Minibinder variants against a Burkholderiales (2Fe-2S)-binding protein

The target is a (2Fe-2S)-binding protein from Burkholderiales, or possibly one domain of it.

Target sequence: MVPSLHGRCDADAAAQSADVAAEGLVAALRARDPQAGRAYWALRAWSRLVWQPTYASVFAVELAGGVLPLAGLGWDVDIDEADVTGFAIPAASFAATTSGSGRARAAEQLRTLSATLLVAVQANLPLHPKAARRQLADCVLAALLRVQPLTRQTDDDLHDIGADWLRLLGASGDSGYLAFDTAPGTTCLALDRGVCCLDDRRAGGDMCNTCPRLPRAERLRRLGAQDLRNSA

The starting design is a helical minibinder of 76 residues: GPDITVEEVEFMFPIVNFLAEVAKKKLPSILRRILRVLRDMEEVLEDKARREGLTPREERILRDARRLIREIERHL

Predicted complex (target, then binder):
């Protein structure tokens, strides 16, 4: 089951700023997974901060034709689970667009957000900017996969739309898609990640099916086996 | 019918609800696109209900989607 994406417009809630949330997440990840190491803690804190606003922004553009302003965000941090449960936008800063897709405007907002979150995590632990950028690229392409059925985009459309988003983010080549068989004669796209999620460094963790450290043939085998049980 | 799964509806409905909440501040072009998505989600859940019934969670989502559709239609 995939975690739910939660956004809200309540700026008066106990939502934390980027700096406070990053500090809390790093400390919580270290406490929960003390042997996973600094690279894991930093990259995991980054991903937990960035993924929901990124998904919301991509969904707003591709499903609704609007651009969510990403300035002044707050995060709802669950210290016990070392996770982000949701994010908040200030209602006063929200702006909509009637100008079509708005990918360029949304990408600019995401670039600014990611720069802010990078600084916030780096205040606590080293985090290589290239790893953060590749994870942002992975996140955008994953969000596009999630909206593909709702927008009726073809796989070829998705390649083109994904390339456009990455170009606008300054992240061309930092992520991609690969095709795998879901059934005889039927293929789907999966994420061809630009950076390892490092989940195998935590207790009870394992390499994800899309991990770039896995050989391509093994990634394809795992995706095909999983999809046969869950194919709709 | 829509080519989305019930699992995709369960994942996507909270964000669609959020986008609708934001757009109710007089953003009718955005509301019209959200309405189309909600009607697709409604169709998927109604199809499952006819074939095999819904879980309590799925029934709540369907109920909430129908309410949201009516609210959006009043704003338009």
């Amino acid at each position: 089951m995939v975690p739910s994406l939660h956004g809200r417009c309540d700026a008066d809630a106990a939502a934390q700023s980027a700096d406070v949330a990053a500090e809390g997440l790093v400390a919580a990840l270290r406490a929960r997974d003390p042997q996973a190491g600094r690279a894991y803690w930093a990259l995991r804190a980054w991903s937990r901060l960035v993924w929901q606003p990124t998904y919301a922004s991509v969904f707003a553009v591709e499903l609704a034709g609007g651009v969510l302003p990403l300035a002044g965000l707050g995060w709802d941090v669950d210290i016990d689970e070392a996770d982000v449960t949701g994010f908040a936008i200030p209602a006063a800063s929200f702006a909509a667009t009637t100008s079509g897709s708005g990918r360029a405007r949304a990408a600019e907002q995401l670039r600014t957000l990611s720069a802010t979150l990078l600084v916030a995590v780096q205040a606590n632990l080293p985090l290589h900017p290239k790893a953060a950028r590749r994870q942002l690229a992975d996140c955008v392409l994953a969000a596009l996969l999630r909206v593909q059925p709702l927008t009726r985009q073809t796989d070829d459309d998705l390649h083109d739309i994904g390339a456009d988003w990455l170009r606008l983010l300054g992240a061309s080549g930092d992520s991609g898609y690969l095709a795998f068989d879901t059934a005889p004669g039927t293929t789907c796209l999966a994420l061809d990640r630009g950076v390892c999620c490092l989940d195998d460094r935590r207790a009870g963790g394992d390499m994800c099916n899309t991990c770039p450290r896995l050989p391509r043939a093994e990634r394809l085998r795992r995706l095909g086996a999983q999809d046969l049980r869950n194919s709709a | 019918g829509p080519d989305i799964t019930v699992e995709e509806v369960e994942f996507m409905f909270p964000i669609v609800n959020f986008l609708a909440e934001v757009a109710k501040k007089k953003l009718p072009s955005i509301l019209r696109r959200i309405l189309r998505v909600l009607r697709d989600m409604e169709e998927v859940l109604e199809d499952k209900a006819r074939r095999e019934g819904l879980t309590p969670r799925e029934e709540r989502i369907l109920r909430d989607a129908r309410r949201l559709i009516r609210e959006i239609e009043r704003h338009l």

The site centres on a hydrophobic target helix carrying W51, Y55, A56, F59, A60, L63 and A64. Around it lie the target's N-terminal segment, strand and loop residues including L68, F87, I89 and F94, and a helical patch formed by R146, P149 and L150. All structures and outcomes here are computed rather than measured, so real binding may differ.

1. The first design makes two mutations to the starting binder, I15L and V22Q. Both sit in helix 1, where I15 touches target L5, A56 and F59, and V22 meets target F94. The pair is predicted to diminish binding, so the start remains the working design. Both new residues keep the same partners. Leucine's different branching may fit less well, or polar glutamine may suit F94 poorly, but the two effects cannot be separated.

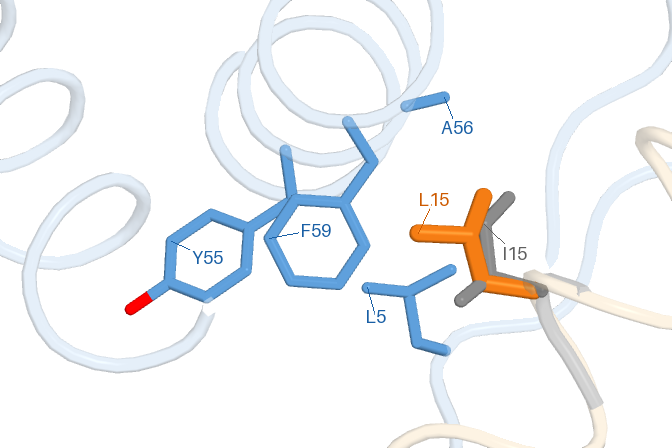
I15L beside target L5, Y55, A56 and F59, with the old side chain gray, the new one orange and target residues blue. Each close-up shows one of several predicted models, with close polar atoms joined by dashes; the description keeps to bonds found in a majority of the models.

2. M12F replaces a helix 1 methionine that rests against target F59 and L150. It is predicted to boost binding and enters the working design. Phenylalanine keeps both partners and also reaches target R146 and V147, although binder L19 loses touch with F59. The rigid ring probably fills the space between these target helices better than a flexible methionine does.

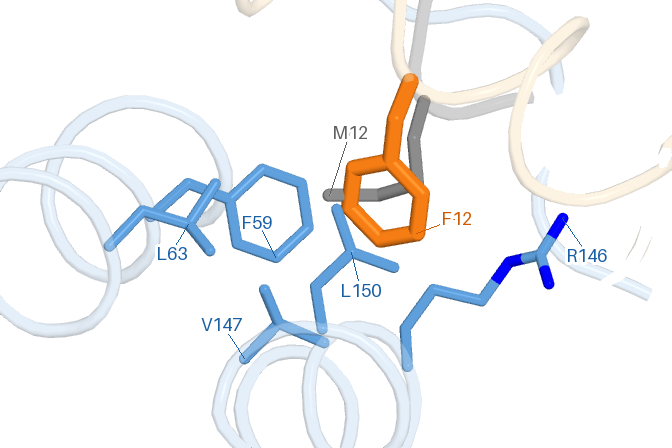
M12F with target F59, L63, R146, V147 and L150.

3. R33H changes a helix 2 arginine that touches target A64 and hydrogen-bonds to the backbone of target L63. Predicted binding diminishes, and arginine stays. Histidine still meets A64 but lacks the hydrogen bond, plausibly because it is too short. Nearby, binder I30 and I34 lose target G66 and A64 respectively, while binder V37 gains target L150.

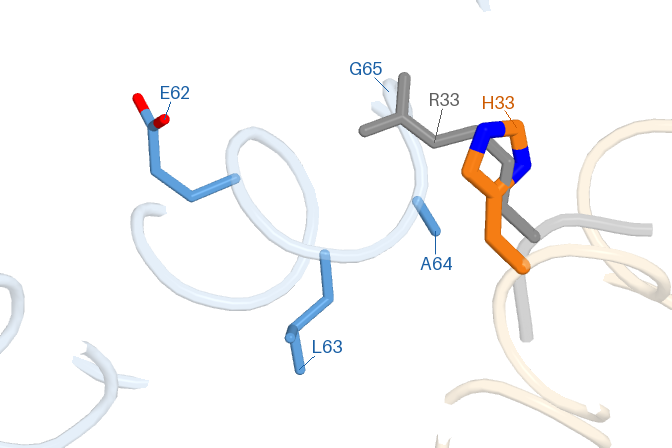
R33H with target E62, L63, A64 and G65.

4. F12S and M41F come together. Binder F12 contacts target F59, R146, V147 and L150, while M41, in helix 2, only grazes L150. The combination is predicted to boost binding, and both mutations are carried forward. Serine retains only F59, but F41 settles against L150, and binder E8 gains a salt bridge to target R146. A few helix 1 contacts are lost elsewhere. One reading is that the new ring covers L150 while serine leaves R146 room to pair with E8, though neither mutation can be credited alone.

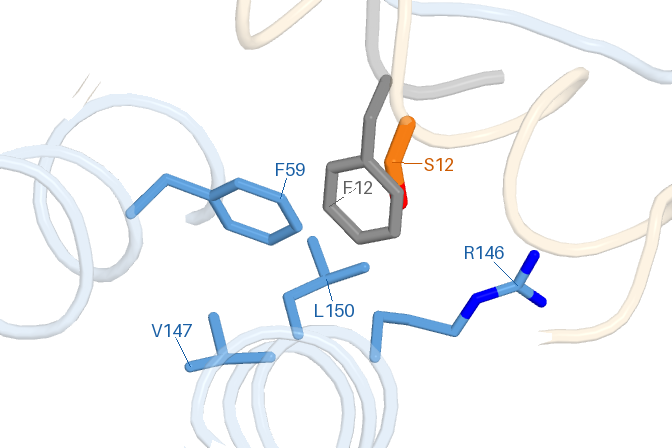
F12S with target F59, R146, V147 and L150.

5. This design combines E8M and V22I in helix 1. E8 lies against target P149 and forms the salt bridge with R146, while V22 nestles among target C9, L68, S93 and F94. The mutations are predicted to diminish binding sharply, and neither is kept. Methionine holds only P149, and isoleucine trades L68 for target A92. Losing the charge pair is a likely cost, and the extra bulk at position 22 may add to it.

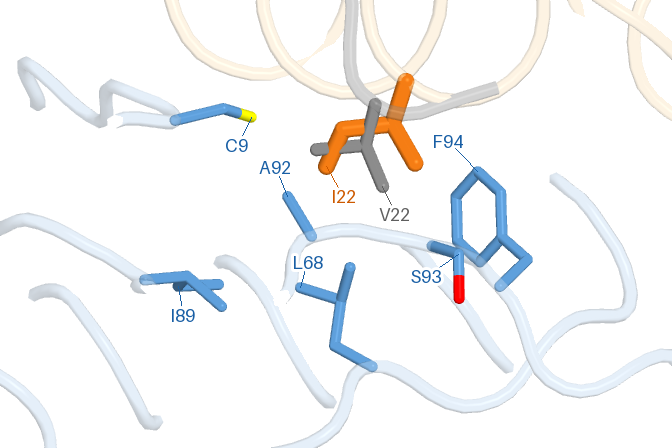
V22I with target C9, L68, I89, A92, S93 and F94.

6. F11L and L19F exchange residue types along helix 1. F11 touches target V2, Y55 and R146, and L19 touches target F59, A60 and F94. Predicted binding is greatly diminished, leaving the working design unchanged. L11 keeps only R146, and binder E8 loses its salt bridge. F19 gains target A56 and L68 but gives up F94. A ring at position 19 apparently does not compensate for the one removed, and it may carry a cost of its own.

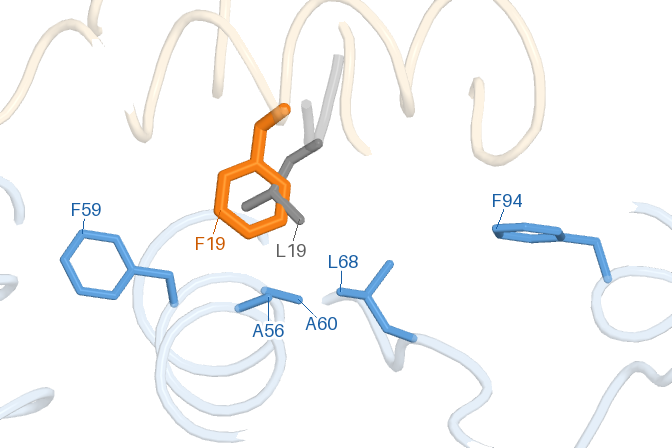
L19F with target A56, F59, A60, L68 and F94.

7. F18M and V22Q alter adjacent turns of helix 1. F18 sits among target G7, R8, A56, L68, F87 and I89, and V22 among target C9, L68, S93 and F94. Together they are predicted to diminish binding substantially, and both are set aside. Methionine picks up C9 but loses A56 and F87, while glutamine retains just C9 and F94. This largely nonpolar hollow seems to prefer the ring and valine as a pair. A new backbone hydrogen bond between binder E10 and target S4 does not offset the change.

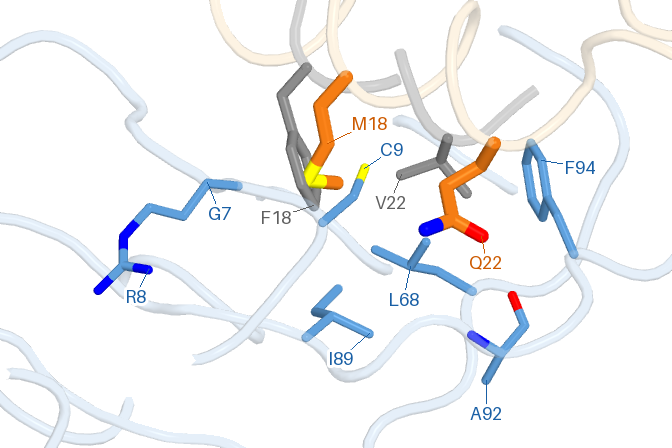
F18M and V22Q with target G7, R8, C9, L68, I89, A92 and F94.

8. F11L now appears alone, removing the ring that contacts target V2, Y55 and R146. It is predicted to diminish binding, so phenylalanine remains. Leucine touches R146 and makes a backbone hydrogen bond with it, but loses V2 and Y55, and the salt bridge from binder E8 again disappears. The ring probably spans a gap that leucine cannot. The penalty is smaller than in design 6, suggesting that L19F adds to the loss there.

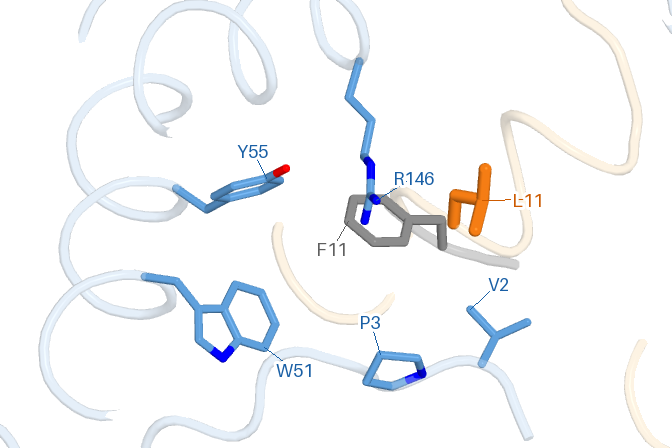
F11L with target V2, P3, W51, Y55 and R146.

9. F41V shortens the helix 2 side chain that leans on target L150. Binding is predicted to diminish, and the working design keeps F41. Valine makes no lasting contact with the target, and binder E8 separates from target R146. Position 41 therefore seems to need reach as well as hydrophobicity, which is consistent with a contribution from M41F in design 4.

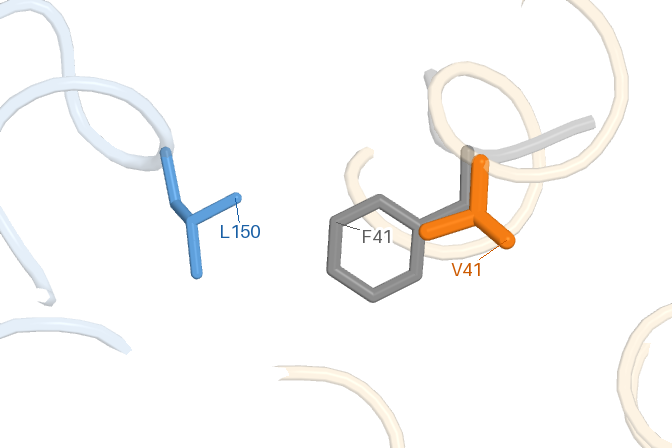
F41V with target L150.

10. D3S and L27A both fall in binder loops. D3 only brushes target P149, and L27 touches target A96. Predicted binding is essentially unchanged, and the mutations are not adopted. Neither new residue stays in contact with the target, which suggests that these peripheral contacts contribute little.

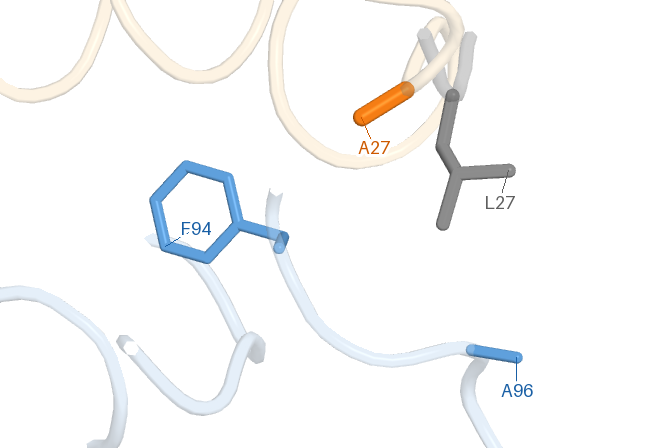
L27A with target F94 and A96.

11. K24D is paired with I30V. K24, in helix 1, has no regular partner on the target, while I30, in helix 2, meets target A64 and F94. This design is predicted to boost binding and becomes the working design. D24 also stays clear of the target, and V30 keeps both partners while adding target A96. The smaller side chain may sit more snugly against the target loop, though an indirect effect of the charge reversal is also possible.

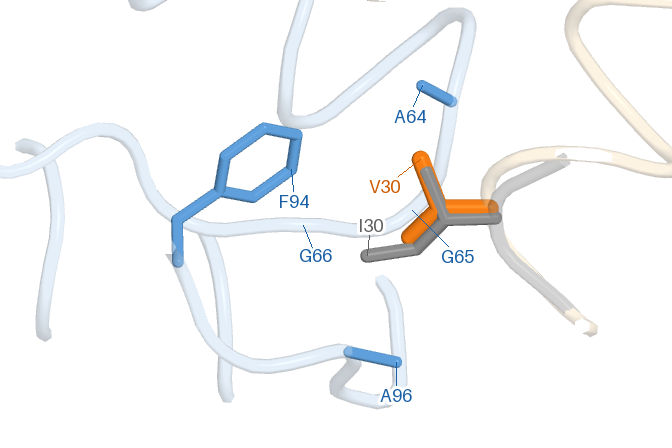
I30V with target A64, G65, G66, F94 and A96.

12. P14V replaces a proline within helix 1 that makes only glancing contact with target L5. The mutation is predicted to diminish binding severely, and proline is retained. Valine does engage L5, but the binder shifts on the target. Binder E7 loses a salt bridge to target R146, and binder V22 and V30 lose target L68 and A96 respectively. Proline often bends a helix, and here it may set a shape that lets distant parts of the interface fit at once.

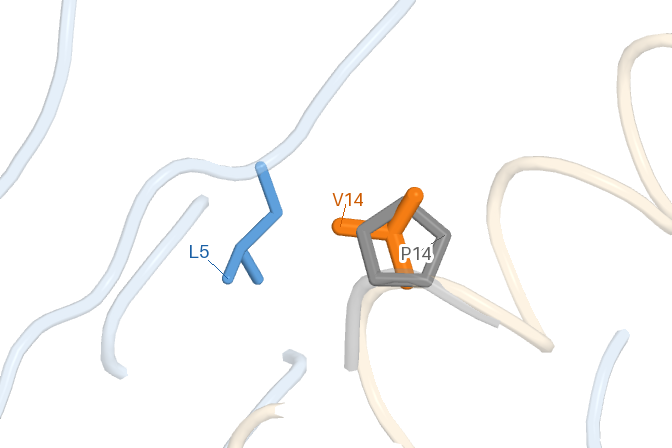
P14V with target L5.

13. S12W and R33Y place an aromatic residue in each contacting helix. S12 touches target F59, and R33 lies along target L63, A64 and G65. Predicted binding diminishes steeply, so neither goes forward. Tryptophan reaches the same target residues as phenylalanine in design 2, but binder E7 loses its salt bridge and binder E8 loses target P149. Tyrosine gives up G65. Since M12F is favorable, a ring at position 12 is not inherently a problem. Tryptophan may be too large alongside binder F41, or replacing R33 may be costly, as in design 3.

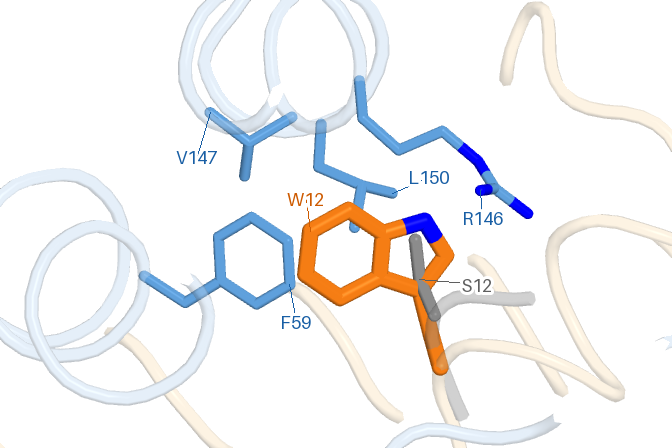
S12W with target F59, R146, V147 and L150.

14. L19R substitutes arginine for the helix 1 leucine facing target F59 and A60. It is predicted to diminish binding greatly, and leucine stays. No reliable bound arrangement emerges, so the arginine's contacts cannot be described. The likely cause is a long, charged side chain placed in the hydrophobic centre of the interface, where it would have to shed water without a compensating partner.

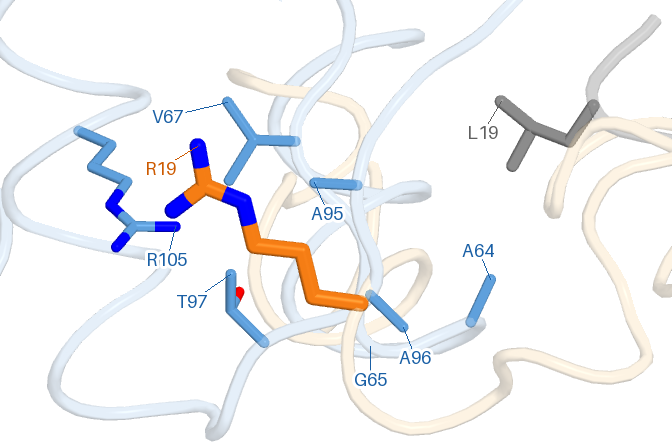
L19R laid onto the working design's pose, with target A64, G65, V67, A95, A96, T97 and R105.

15. V30Y enlarges the helix 2 residue that sits against target A64, F94 and A96. The change is predicted to diminish binding and is not kept. Tyrosine contacts target A64, G65 and G66 and hydrogen-bonds to the G65 backbone, but leaves F94 and A96. Other contacts rearrange: binder K26 gains a hydrogen bond to the F94 backbone, while binder F18, L27 and V37 lose target L68, F94 and L63 respectively. The new hydrogen bonds apparently do not repay the disturbed hydrophobic packing.

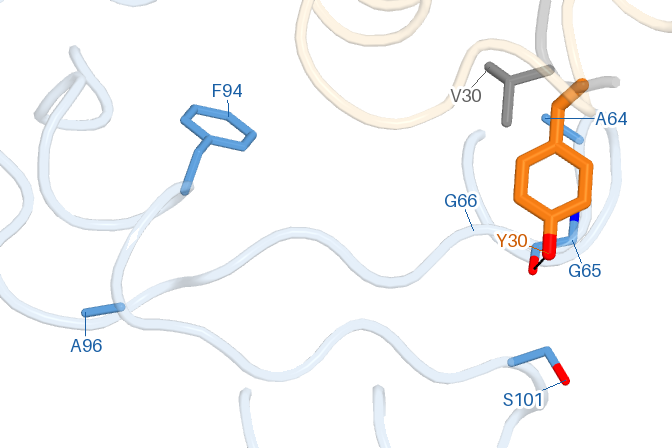
V30Y with target A64, G65, G66, F94, A96 and S101.

The best overall is design 11, which differs from the start by M12S, K24D, I30V and M41F. Together these mutations are predicted to boost binding greatly, and the interface is modelled with confidence.

Final sequence: GPDITVEEVEFSFPIVNFLAEVADKKLPSVLRRILRVLRDFEEVLEDKARREGLTPREERILRDARRLIREIERHL

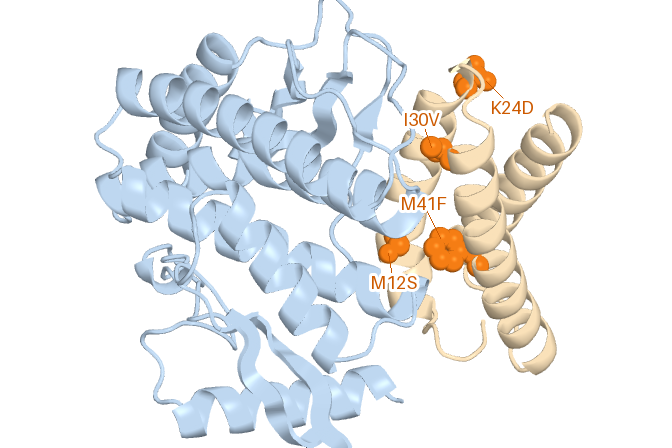
The final complex, with the target pale blue, the binder pale orange and the side chains that differ from the start as orange spheres.

The predictions favor a binder whose first helix lays a closely fitted hydrophobic face across the target surface around Y55 and F59. On that face they favor aromatic F11, proline at position 14 and nonpolar L19. Binder I15, aromatic F18 and compact V22 complete the face, although the evidence for these comes only from paired mutations.

Near target R146 and L150, the favored arrangement has acidic binder residues E7 and E8 pairing with the arginine, and a small S12 combined with a large F41 that reaches the leucine. Elsewhere on helix 2, the predictions prefer a small hydrophobic residue at position 30 and arginine at 33, while binder loop positions 3 and 27 appear tolerant. They disfavor charge in the hydrophobic centre, smaller replacements for the rings at 11 and 41, loss of the proline, and added bulk that gains local contacts at the expense of existing packing or salt bridges.